Fitting a nanobody to a DUF306 domain

A histidine, the only one in its chain, sits on a strand of the target, a DUF306 domain-containing protein from Bacteroidota. Around it lie other strands and loops bearing lysines, glutamates and hydrophobic side chains. The binder is a 112-residue nanobody, numbered sequentially rather than by an antibody scheme. Nothing here was measured in a lab: every structure and outcome is computed.

Target sequence: MKKYISLGIVSLLLFSCSAAKKNASAANQLQEKYWKLIEIRGQKVTSENYFKEPHLVLKAKENRIIGNSGCNSFSGTYELQDKTNRIAIYQLAVTRMACIKPTVEEAFLKVLETADNYTVKNDTLQLNKARMAPMAKFVAVYLK

Starting nanobody: EVQLVESGGGLVQAGGSLRLSCVASGIIDDSDVLAWYRQPPGNERDWVATIFKGYGYYADSVKGRFTVSRDNAKNTLYLQMNSLEPEDTATYYCWDEDRNIWGQGTLVTVSS

Each design mutates the template, the best nanobody so far, and is compared with it. Mutations always refer to the nanobody.

What does F52->Y do in CDR2? It is predicted to be very harmful. The phenylalanine rests against target E32, K33, Y34 and V57, whereas the tyrosine design has no reliable pose. This patch may have no room or partner for an added hydroxyl.

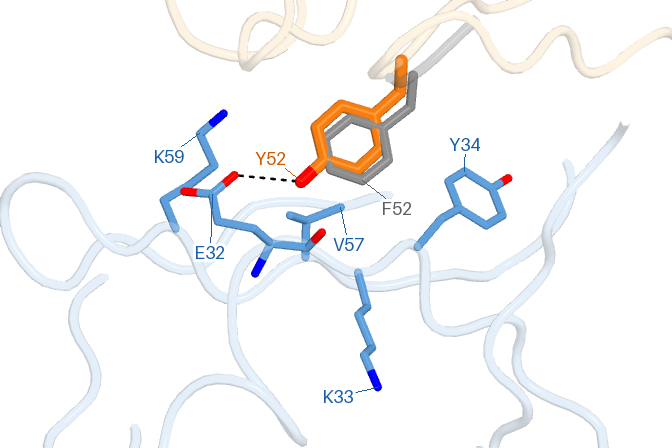
F52->Y beside target E32, K33, Y34, V57 and K59, with the old side chain gray, the new one orange and the target blue. In every panel, a dashed line is a polar contact in that particular model; the description keeps to bonds found in a majority of the models.

How does N100->D fare in CDR3? The mutation is computed to be unfavorable. The asparagine only grazes target T95, yet with aspartate the complex cannot be modelled confidently. So faint a contact does not explain the result.

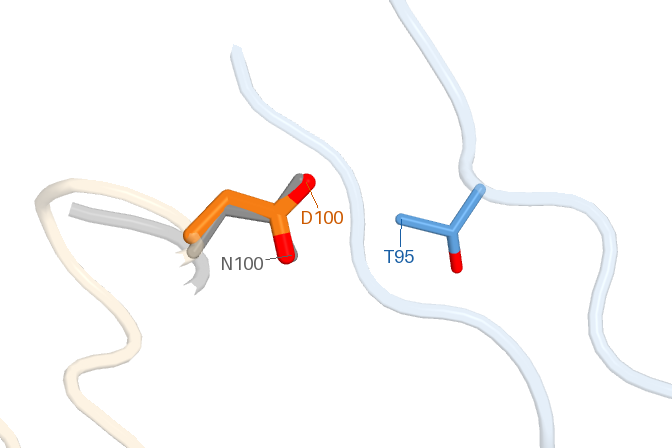
N100->D near target T95.

What follows from G56->V in CDR2? The prediction is that it is harmful. The glycine makes a backbone-to-backbone hydrogen bond with target L143, and valine leaves the pose uncertain. A branched residue may be unable to adopt the backbone shape that glycine allows.

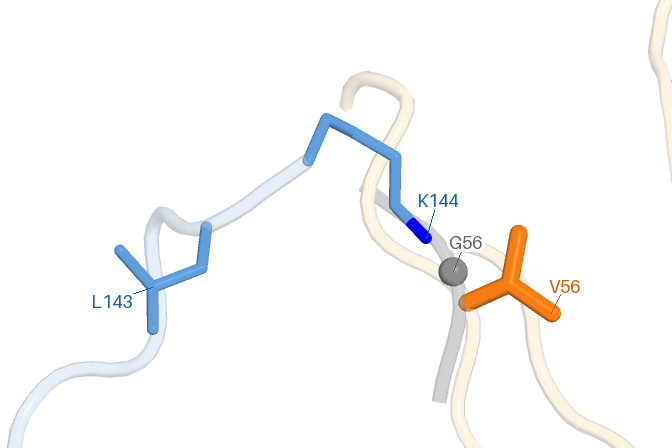
G56->V near target L143 and K144.

What about Y55->E/D98->S? Together they are computed to be strongly unfavorable. In CDR2, Y55 lies against target Y142 and L143. In CDR3, D98 forms a salt bridge with target K59 and a backbone hydrogen bond to R64. No dependable pose remains, and the two mutations' effects cannot be separated.

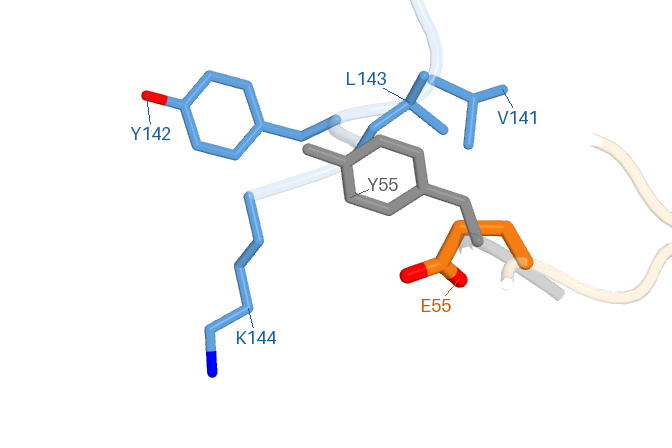
Y55->E beside target V141, Y142, L143 and K144.

What is the effect of N100->Q? It is predicted to be helpful, and this design becomes the template. Where asparagine brushed only target T95, the longer glutamine also lightly touches S73, F74 and S75. Elsewhere, nanobody W95 now packs on target S73, and nanobody E97 on target I66, so the gain may come from CDR3 settling more closely.

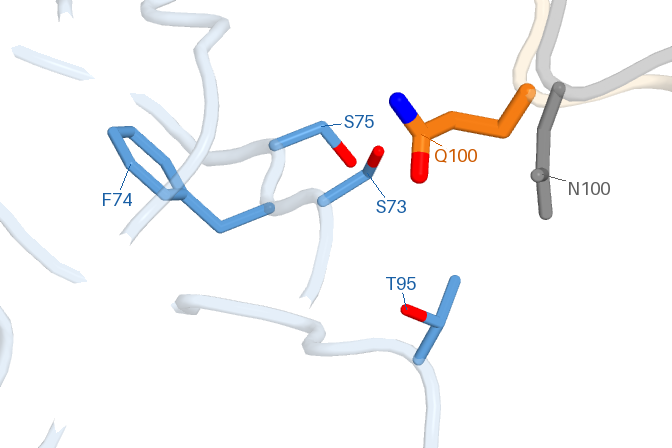
N100->Q near target S73, F74, S75 and T95.

How does CDR2 respond to Y55->G/Y57->K? The pair is computed to be favorable, and both mutations enter the template. Y55 lay on target Y142, L143 and K144, and glycine merely skims the last two. Y57 packed on target Y34 and V141 and hydrogen-bonded to the V141 backbone; lysine instead forms a salt bridge with target E53 and leans on L143. Nanobody G56 loses its backbone bond, and framework W47 its contact with target E53. The new charge pair may outweigh these losses, though neither mutation is tested alone.

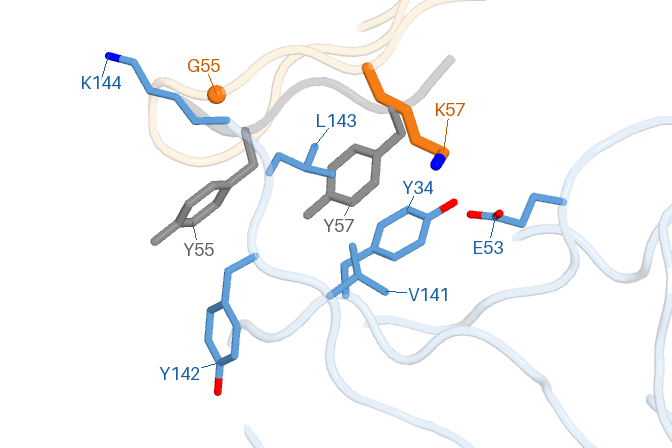
Y55->G/Y57->K among target Y34, E53, V141, Y142, L143 and K144.

What happens with E97->F/D98->L in CDR3? The combination is predicted to be severely harmful. E97 hydrogen-bonds to target H55, the lone histidine, and packs on I66 and G67, while D98 pairs with target K59 and touches I66. With both acids replaced by hydrophobic residues, no trustworthy pose emerges. This design alone cannot show which change matters.

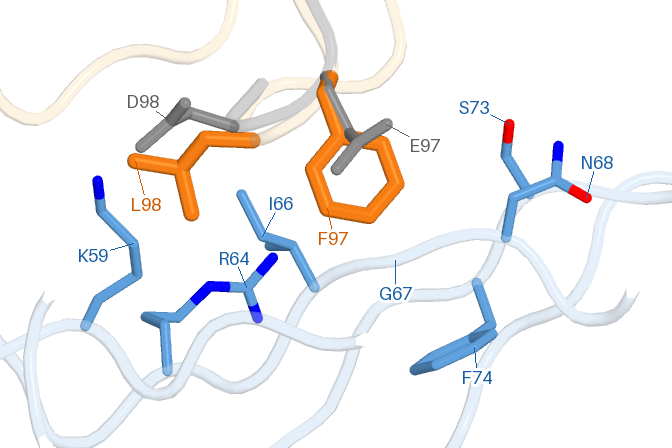
E97->F/D98->L laid onto the template's pose, near target K59, R64, I66, G67 and S73.

Where does F52->P lead? The computed effect is highly unfavorable. The template's ring packs on target E32, K33 and Y34, but the proline design cannot be placed with confidence. Proline probably fails to cover that surface and may also distort CDR2.

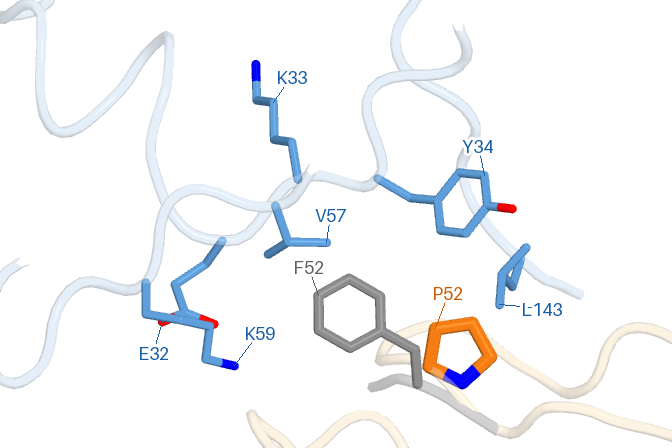
F52->P laid onto the template's pose, near target E32, K33, Y34 and V57.

What comes of Q100->Y? It is predicted to be very harmful. In the current template, glutamine hydrogen-bonds to the backbone of target F74 and packs on S75. Tyrosine spreads over target S73, F74, S75, V94 and T95, bonding to the backbones of S73, V94 and T95. However, nanobody D29 loses a salt bridge to target K61, and nanobody D98 leaves target I66. The bulky ring may shift the binder, so more local contact need not mean a better interface.

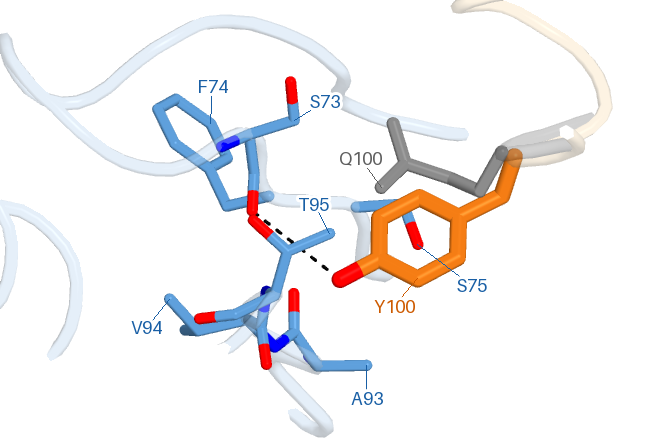
Q100->Y beside target S73, F74, S75, V94 and T95.

How does K57->L compare with the template? It is computed to be unfavorable. Leucine keeps the contact with target L143 and adds Y34, but cannot form lysine's salt bridge with target E53. The charge pair seems to be worth more than the extra packing.

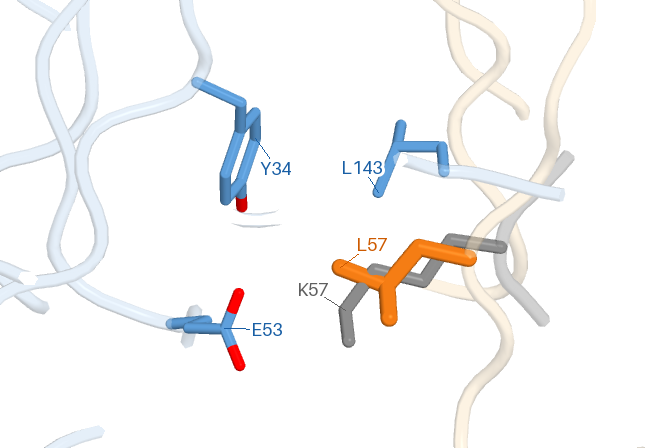
K57->L beside target Y34, E53 and L143.

And K53->R/K57->R, both in CDR2? This pair is predicted to be harmful. R53 keeps lysine's hydrogen bond to the backbone of target E32 and adds a salt bridge with that residue. R57 still pairs with target E53 and touches L143, and it reaches Y34 and V141, but it also approaches the positive K36. Nanobody D29 loses its bridge to target K61. Repulsion may contribute, although neither arginine can be singled out.

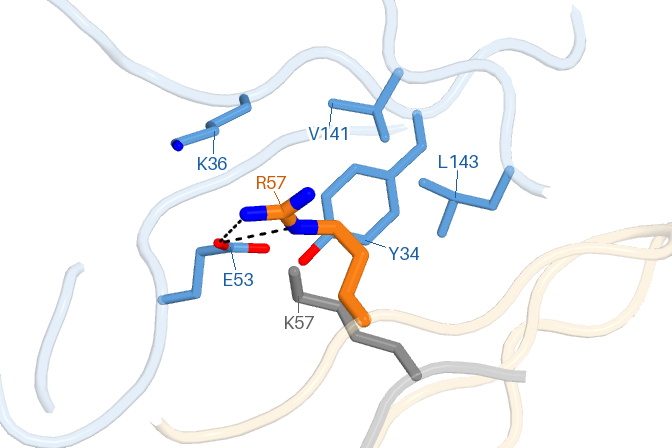
K57->R among target Y34, K36, E53, V141 and L143.

What does E97->Q do? The model computes it to be strongly unfavorable. Glutamate bonds to target H55 and lies on I66 and G67, while the glutamine design finds no convincing pose. Because the two side chains are nearly the same size, the carboxylate itself appears important, perhaps as a stronger hydrogen-bond acceptor for the histidine.

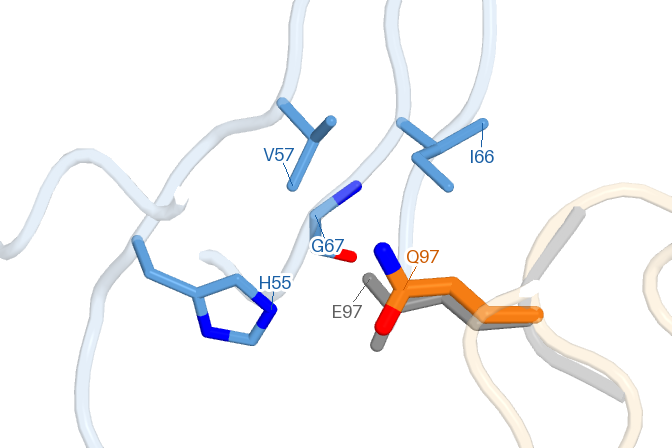
E97->Q laid onto the template's pose, near target H55, V57, I66 and G67.

What is the result of F52->L? It is predicted to be highly harmful. The ring's packing on target E32, K33 and Y34 gives way to an uncertain pose. With tyrosine and proline also faring badly, the patch seems to need a flat, nonpolar ring, and hydrophobicity alone is not enough.

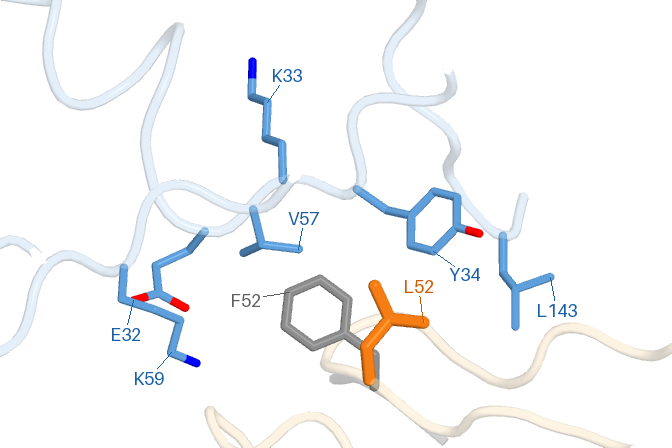
F52->L laid onto the template's pose, near target E32, K33, Y34 and V57.

How does K57->R/Q100->P fare? It is predicted to be harmless but no improvement, so the template stays. Arginine retains the bridge to target E53, trades L143 for V141 and Y142, hydrogen-bonds to Y142 and again nears K36. Proline gives up glutamine's contacts with target F74 and S75 and just brushes T95. Nanobody S31 gains hydrogen bonds to target E32 and K59, while nanobody D29, V33 and W95 lose contacts. Gains and losses may cancel. Evidently, arginine's nearness to target K36 does not always lower the outcome.

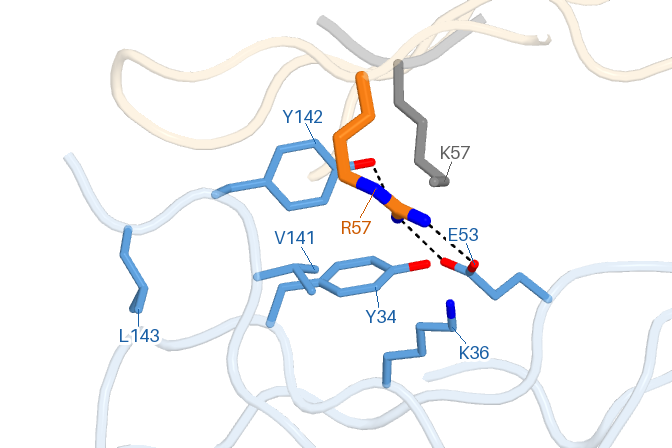
K57->R among target Y34, K36, E53, V141, Y142 and L143.

What does D98->L do by itself? It is computed to be favorable and joins the template. The aspartate's salt bridge with target K59 goes, but leucine packs on K59, R64 and I66, and its backbone bonds to target S75. Long basic side chains have hydrocarbon stems, which probably suit leucine. Meanwhile, in CDR1, D29 takes up a bridge to target K59, and S31 swaps its backbone bond for side-chain bonds to target E32 and K59. This points to E97->F as the likely problem in the earlier E97->F/D98->L design.

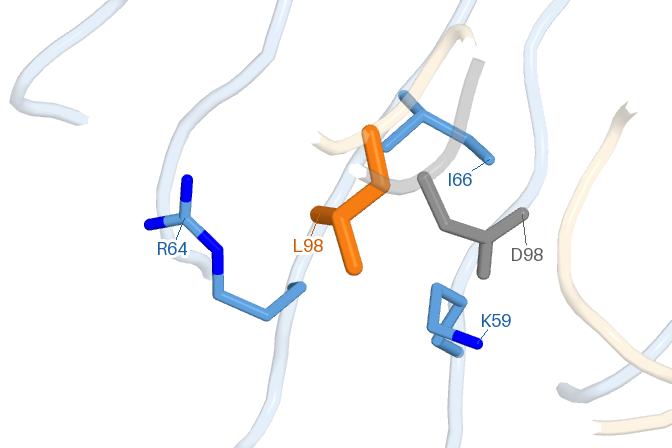
D98->L beside target K59, R64 and I66.

What about F52->V/E97->R? The prediction is a very harmful effect. F52 covered target E32, K33, Y34 and V57, and E97 bonded to target H55 and the G67 backbone. With a small branched residue at one position and a reversed charge at the other, no credible pose is found. Given the earlier single mutations, either could be responsible.

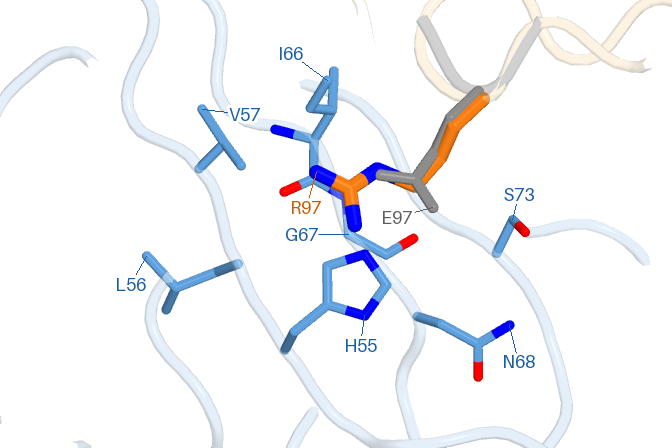
E97->R laid onto the template's pose, near target H55, V57, I66 and G67.

What does T50->N bring to CDR2? It is predicted to be harmless, with no clear gain, and is not kept. Threonine has no lasting target contact, and asparagine only grazes target Y34, K52 and H55. Nanobody F52 and K53 stop packing on target E32, apparently at little net cost.

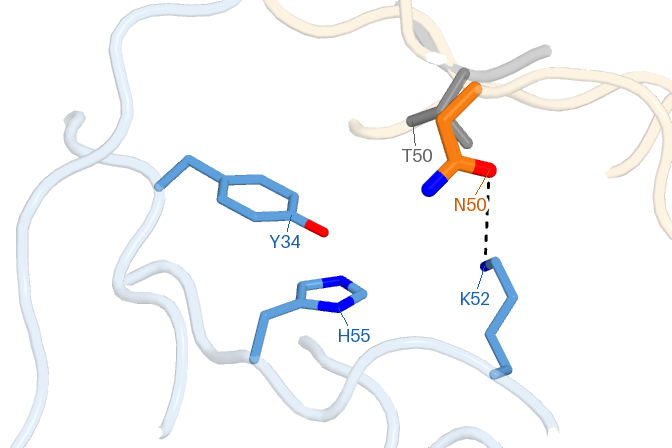
T50->N near target Y34, K52 and H55.

The best design overall carries Y55->G/Y57->K/D98->L/N100->Q. It is computed to be far more favorable than the start, and its interface is predicted with confidence.

Final nanobody: EVQLVESGGGLVQAGGSLRLSCVASGIIDDSDVLAWYRQPPGNERDWVATIFKGGGKYADSVKGRFTVSRDNAKNTLYLQMNSLEPEDTATYYCWDELRQIWGQGTLVTVSS

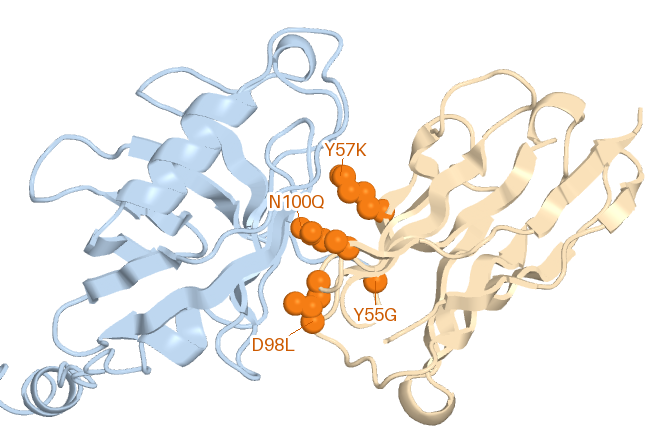
The final complex, with the target pale blue, the nanobody pale orange and side chains that differ from the start as orange spheres.

The predictions favor two anchors on the binder: phenylalanine at 52, against target E32, K33, Y34 and V57, and glutamate at 97, bonded to target H55 and the G67 backbone. Every design that replaces either fares far worse, even with a close chemical relative.

Around these, they favor lysine at binder position 57 to pair with target E53, and leucine at 98 to lie on target K59, R64 and I66, while CDR1's D29, S31 and D32 give target K59 its polar partners. Position 100 does best with glutamine, which in the final model reaches target A93 and T95. Position 55 can be glycine alongside K57. The models argue against valine at 56, leucine at 57, paired arginines at 53 and 57, and aspartate or tyrosine at 100.